# Mutations in a minibinder against a YokE-like PH domain

The starting binder covered a surface that combined exposed hydrophobic side chains with neighboring basic ones. The target was a YokE-like PH domain-containing protein from Bacteroidota, and the sequence used may be only one domain of it. All structures and binding effects described here were computed, not measured.

Target sequence: MINDLKKFLNEKQDLRAVEKTLKKINSLLILNEEVKYIVVQKKPAINWSPDCIVLTNKRIIFCRPRNFGLAMDVHGYNWKDVADCHIKEGIMRATFTMRTVRNRSNMMDYLPKNQARKLYQFAQEREGEMREFRRQRELEDKRATAGGGTVVNNAQTPNESS

Starting binder, an 84-residue helical protein: SILKELIKYYKFTAKYYEKITGKPGSELAKLLKDEAAFERFLKKAMKKLGKDSEEFKTMVEFGEIMFDFEDEFEELMKELEEMQ

Predicted complex (target, then binder):
């Protein structure tokens, strides 16, 4: 768990904001959920700590510190519920926008452009994994249905690949 | 640490700051404390050099690092003061 976070240190992030974010969200992570990346907003007028987007293997989480960092607004979205994502790049900053299948949206501006690109790429990879997972489930359902009431436990031919 | 590269990018950007604005390159250190001012310089640089030029892209990347990573910015500023 801590070892996974060392991978993010090679990307030169705001360690103070990352550490504060991790402390607040750690109790909100679900079983087998790992933080993979954190994107830190660089808006200059924030009084105590910047807003962040946390990417996990299961969710995208928008974190907005409140009350001088003593509290945090947290909005998590499972990757399966994310319908699309969009980034809008300026010269040095970017805005990330996300929409869910239920017409909810969230966005964060003033993101470092390179981090916003990684965020977008990560989200696209998660969408592809969800699409592949559903395809595999559909194929297994068709195989089970084609087997009807007789379950064939590979008694005939174990000549498979993959 | 990328301090050696940051020094190189600083000198490169200061050279183009002089060429594009006519102001002394030494003013870049002040510009790196004012993101809006630096972005205005980048807009001028884009018009003169083109958005696809390697020189413009280099200065954008340098600015991104300076305004995104406070520790790297502080290291560079400290090193620049010692070089005077």

Binder helices 3 and 4 packed around the target's I91 and M92 loop. Binder E35 and D68 formed salt bridges with target R93, and binder E64 with target K113. Each design below was compared with the parent sequence, meaning the best up to that point. All mutations were in the binder.

## 1. E35K

E35, in helix 3, had packed on target M92 and paired with R93. E35K was predicted to render the binder far less potent than the parent sequence. No reliable pose emerged, probably because lysine replaced an attraction to the arginine with a repulsion.

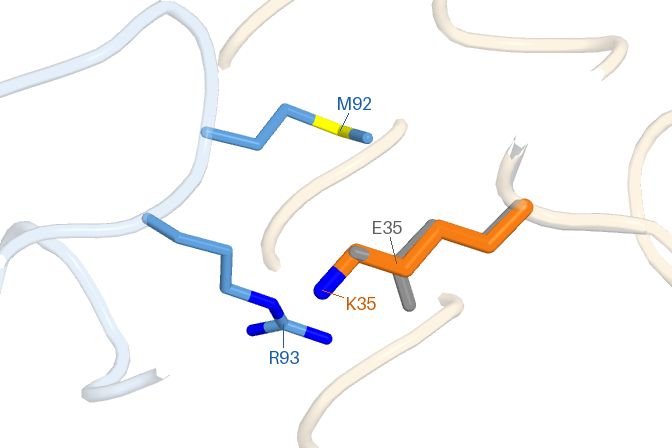
E35K laid onto the parent's pose near target M92 and R93, with the old side chain gray, the new one orange and target residues blue. The close-ups each come from a single predicted structure, whose polar contacts are dashed; only those that persist from model to model count as bonds in the text.

## 2. E35H, L42M, D68M, E70P

E35 and D68 had shared target R93, L42 had lain against target I91 and M92, and E70 had lacked a steady contact. The probable effect was a large impairment. The complex could not be modelled confidently. Removing both acidic partners of R93 was a likely cause.

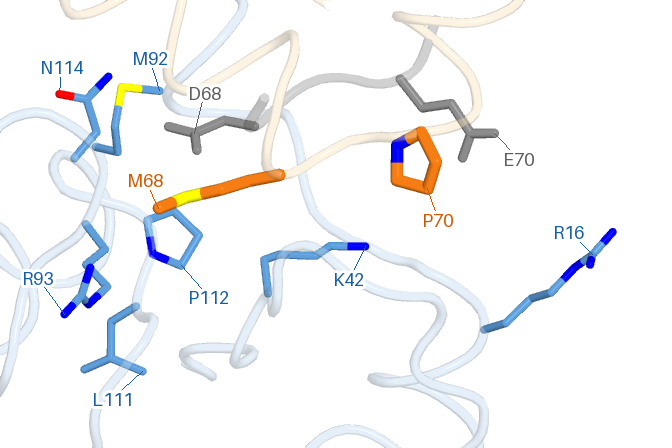
D68M and E70P, with target residues including R16, K42, R93 and P112.

## 3. Y9A

Y9, in helix 1, had made no steady contact with the target. The Y9A mutant was expected to bind more avidly than the parent sequence and replaced it. A9 only grazed target L5, while binder F73 gained packing on target F8. Removing the bulky ring may have let the binder settle against the target's N-terminal helix.

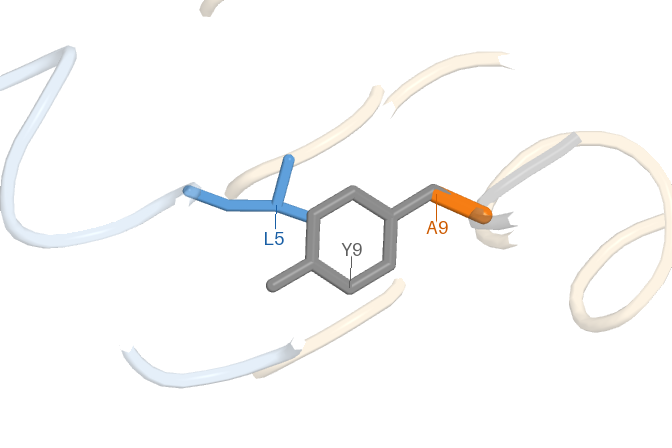
Y9A beside target L5, with the old binder laid onto the new pose.

## 4. E39F, I65L, D68Q

E39 had brushed target I91 and M92, and I65 had packed on target L5, F8 and L9. D68 had contacted target K42, R93 and P112. These mutations left predicted potency far lower, with no dependable pose. Glutamine could not preserve the R93 salt bridge, although either other change might have contributed.

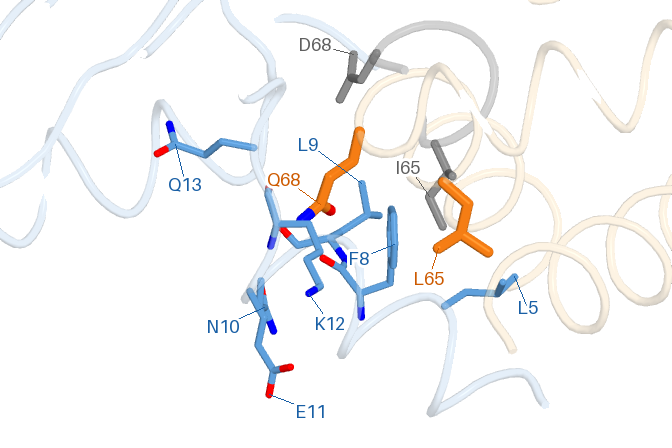
D68Q and I65L laid onto the parent's pose, with target residues including L5, F8 and L9.

## 5. L6I, A9Y, F38M

L6 and A9 had lightly touched target L5, and F38 had packed on target M92. A large impairment was predicted. The pose shifted: I6 packed on target L5, Y9 on target I2 and M38 on target M92, while binder E61 lost target L9. Together with design 3, this suggested that tyrosine at position 9 disturbed the fit.

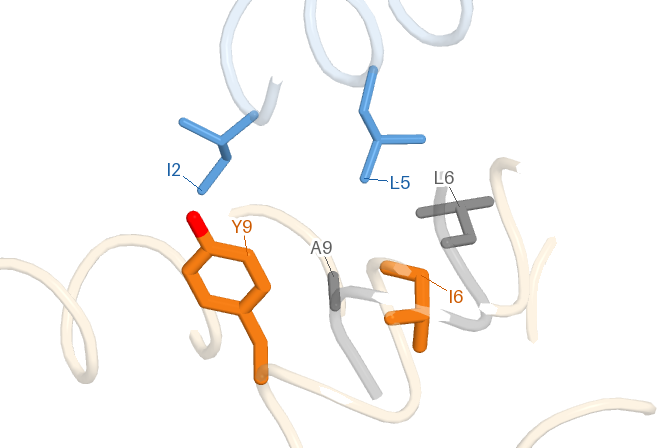
A9Y and L6I near target I2 and L5.

## 6. E5F, T58V, F67V

E5 had lain against the like-charged target D4, T58 against target I2, and F67 against target M92. The mutant was expected to bind less avidly than the parent sequence. All three kept their partners, V58 added target M1, and binder E72 gained target F8 and K12. However, binder D68 lost its backbone hydrogen bond with target K42 and its packing on P112. Shrinking the adjacent F67 may have loosened this region.

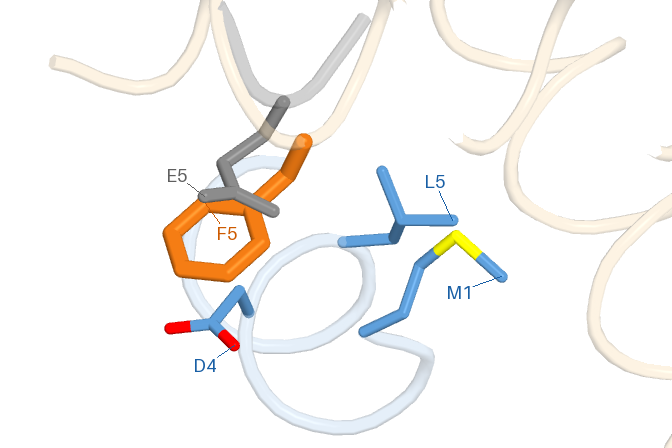
E5F near target M1, D4 and L5.

## 7. E61D, F62Y, D68S

In helix 4, E61 had packed on target L5, K6 and L9, F62 had grazed target L5, and D68 had paired with target R93. The changes were predicted to make the binder much less potent. No convincing pose remained. Serine had neither the charge nor the reach of aspartate, which may explain the loss.

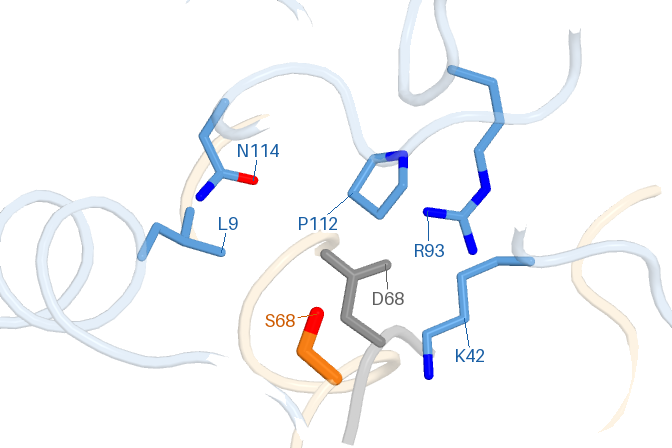
D68S laid onto the parent's pose, with target residues including K42, R93 and P112.

## 8. I2F, I65V, D71E

Binder I2 had packed on target F8, I65 had covered target L5, F8 and L9, and D71 had skimmed target R16. An improvement was predicted, and this design became the parent sequence. F2 contacted both target L5 and F8, V65 retained F8 and L9, and E71 had no steady partner. Binder E72 replaced F73 against target F8. The larger F2 and smaller V65 may have shared this hydrophobic patch more comfortably.

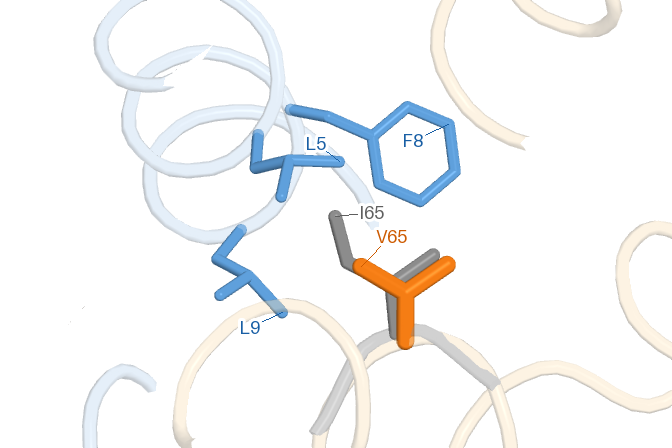
I65V near target L5, F8 and L9.

## 9. F2I, A9G, E61K, F62T

F2 had packed on target L5 and F8, A9 on target M1, and E61 on target L5, K6 and L9. F62 had been marginal to target L5. The mutant was expected to bind far less avidly. Binder I2 lost target L5, K61 lost target L9, G9 barely reached target M1, and T62 stayed marginal. Binder F12 also lost target M1, and F69 lost target Q13 and D14. Thinner packing and a new positive charge beside target K6 were plausible causes.

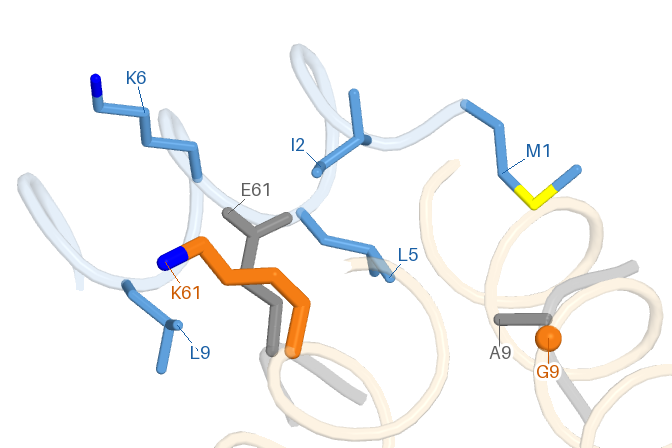
E61K and A9G near target M1, I2, L5, K6 and L9.

## 10. E5R, K8I, F56I

E5 had contacted target D4 and hydrogen-bonded to the backbone of target M1. K8 had packed on that methionine, and F56 had brushed target I91. Predicted potency fell sharply, and the binder could not be placed reliably. Arginine might have been expected to suit D4, so charge did not explain the result.

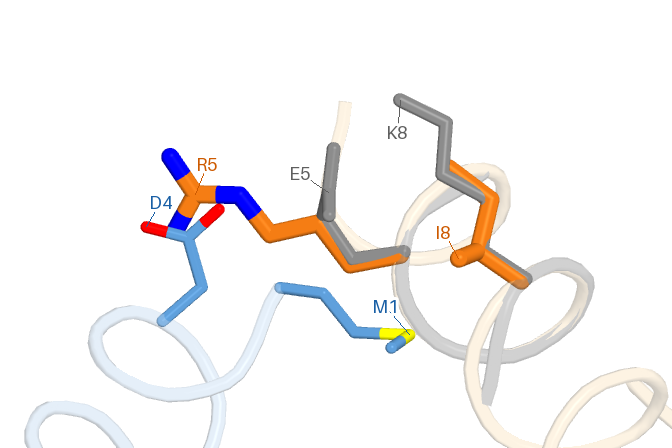
E5R and K8I laid onto the parent's pose near target M1 and D4.

## 11. V60F, F62M, V65R

V60 had packed on target I91, F62 had grazed target L5, and V65 had rested on target F8 and L9. The probable effect was a severe impairment, with no trustworthy pose. Arginine brought charge to a hydrophobic patch, and phenylalanine may have crowded I91.

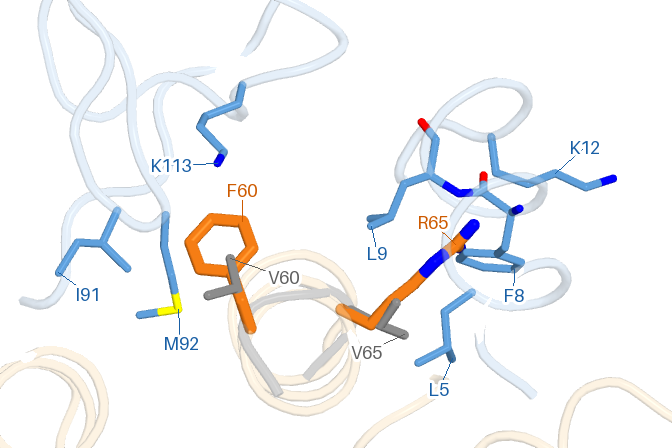
V65R and V60F laid onto the parent's pose, with target residues including F8, L9 and I91.

## 12. A9L, F56W, G63M

A9 had packed on target M1, while F56 and G63 had lightly touched target I91 and M92, respectively. The mutant was expected to bind much less avidly, and its pose was unresolved. Every mutation added bulk, which suggested overcrowding at one or more sites.

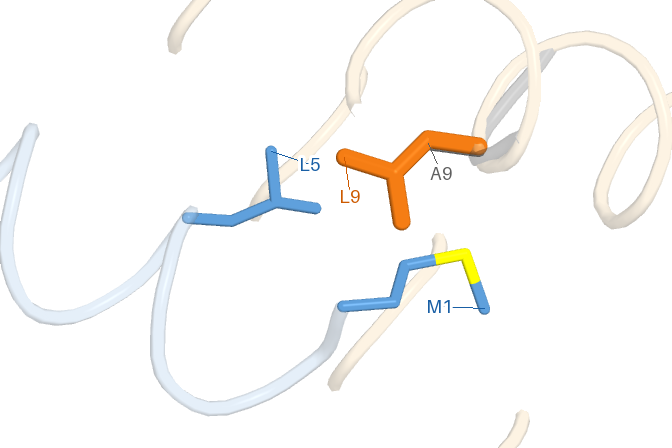
A9L laid onto the parent's pose near target M1 and L5.

## 13. L42R, T58M, E64Y

L42 had packed on target I91 and M92, and T58 on target I2. E64 had contacted target L9 and M92 and paired with K113. The changes were predicted to render the binder far less potent. No confident pose was found. Arginine probably suited the hydrophobic loop poorly, and tyrosine may have been too large between L9 and M92.

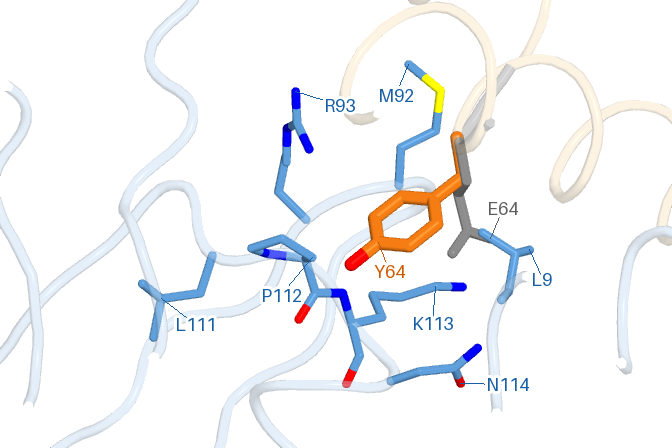
E64Y laid onto the parent's pose, with target residues including L9, M92 and K113.

## 14. E5N, E54M, F62Y

E5 had contacted target M1 and D4, while E54 and F62 had skimmed target I2 and L5, respectively. A large impairment was predicted, with no reliable placement of the binder. These modest contacts offered no clear explanation, although F62Y had also been part of design 7.

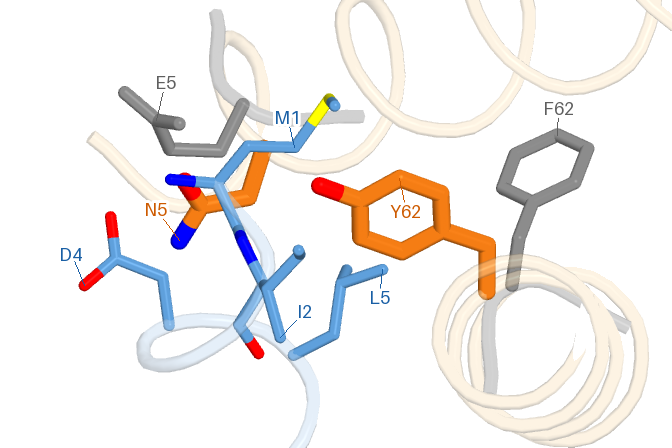
E5N and F62Y laid onto the parent's pose near target M1, I2, D4 and L5.

## 15. E61A, E64Q, F73H

E61 had packed on target L5, K6 and L9, and E64 had contacted target L9, M92 and K113. F73 no longer had a steady partner. The mutant was expected to bind more avidly and became the parent sequence. A61 kept only target L5, and Q64 kept L9 and M92 without the K113 salt bridge. H73 made no steady contact, and binder T58 gained target M1. Removing two charges beside hydrophobic residues may have lowered the cost of shedding water.

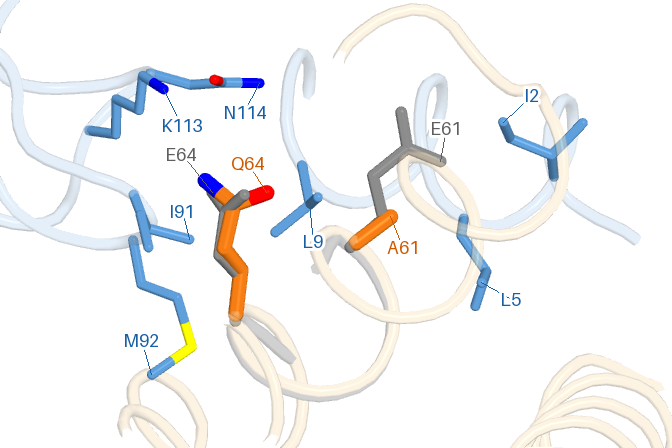
E64Q and E61A, with target residues including L5, L9, M92 and K113.

## 16. E35V, V60W, F67L

E35 had paired with target R93, and V60 had packed on target I91. F67 had rested on target M92 and made a backbone hydrogen bond with R93. Predicted potency was far below that of the parent sequence, and no credible pose resulted. The lost salt bridge and a bulky tryptophan against I91 were both possible causes.

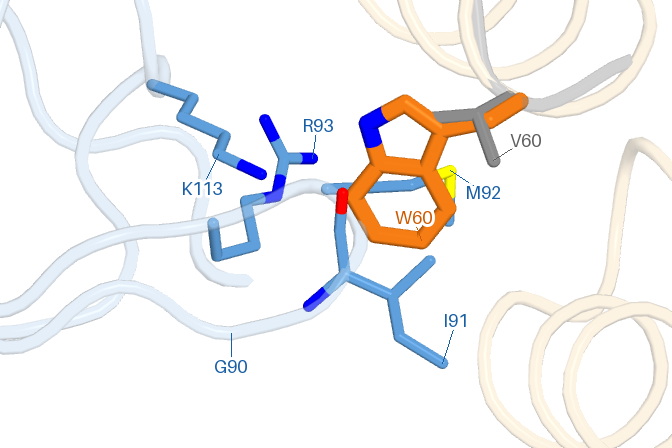
V60W laid onto the parent's pose, with target residues including I91 and M92.

## 17. E35R, F62Y, E70Q

E35 had contacted target M92 and R93, F62 had brushed target L5, and E70 had sat near the like-charged target D14. The probable effect was a major impairment, again without a dependable pose. As in design 1, a positive charge facing R93 was a likely reason, though F62Y also recurred.

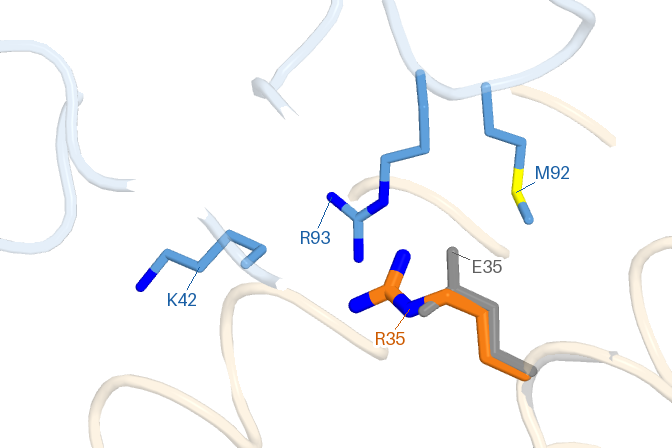
E35R laid onto the parent's pose near target K42, M92 and R93.

## 18. E5V, S26K, A29I, E70P

E5 and E70 had sat near the acidic target residues D4 and D14, respectively. S26 and A29, in helix 2, had lacked steady contacts. The mutant was expected to bind more avidly than the parent sequence and was retained. V5 packed on target D4 and L5, P70 packed on target D14, and K26 and I29 had no steady partners. Compact, neutral side chains may have relieved repulsion while packing well. Charge removal alone seemed insufficient, since designs carrying E5F, E5N or E70Q had fared worse, albeit with other mutations.

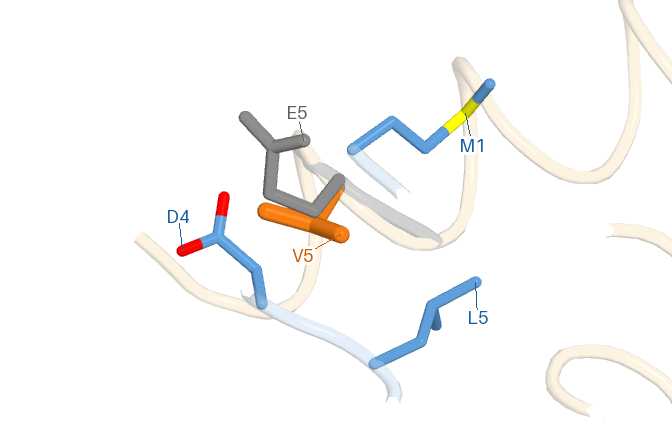
E5V near target M1, D4 and L5.

## The best design

Design 18 was the best overall and carried the mutations of designs 3, 8 and 15 along with its own. It was predicted to bind far better than the starting binder, through a confidently modelled interface in which binder E71 also paired with target R16.

Final sequence: SFLKVLIKAYKFTAKYYEKITGKPGKELIKLLKDEAAFERFLKKAMKKLGKDSEEFKTMVAFGQVMFDFPEEHEELMKELEEMQ

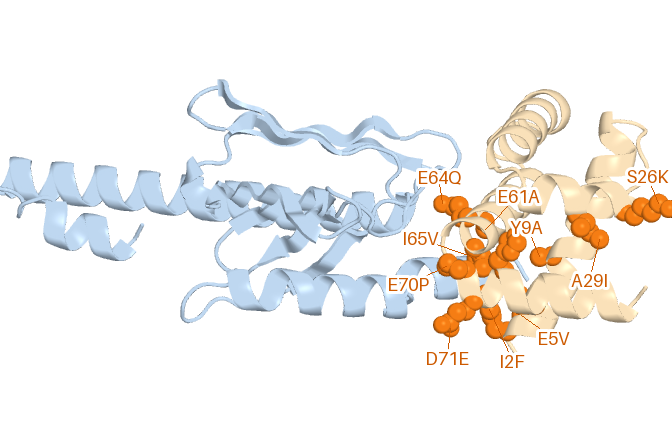
The final complex, with the target pale blue, the binder pale orange and side chains that differ from the start as orange spheres.

## What the predictions favored

Only positions 35 and 9 were mutated alone, so the other preferences were inferred from combinations.

At target R93, the predictions favored acidic partners at binder positions 35 and 68, and every design that replaced either fared far worse. Target I91 and M92 were best served by hydrophobic binder F38, L42, V60 and F67, with neutral Q64 alongside. The salt bridge to target K113 appeared dispensable.

Along the target's N-terminal helix, the predictions favored an aromatic binder F2 against target L5 and F8, with small nonpolar side chains at binder positions 5, 9, 61 and 65. Binder F69 spanned target F8 and K12 to D14, and neutral P70 suited target D14.

The changes to avoid were positive charge facing target R93 or at binder positions 42, 61 and 65, and added bulk at positions 9, 60 and 63. Replacing binder F62 also consistently accompanied large predicted losses, which its slight target contact did not explain.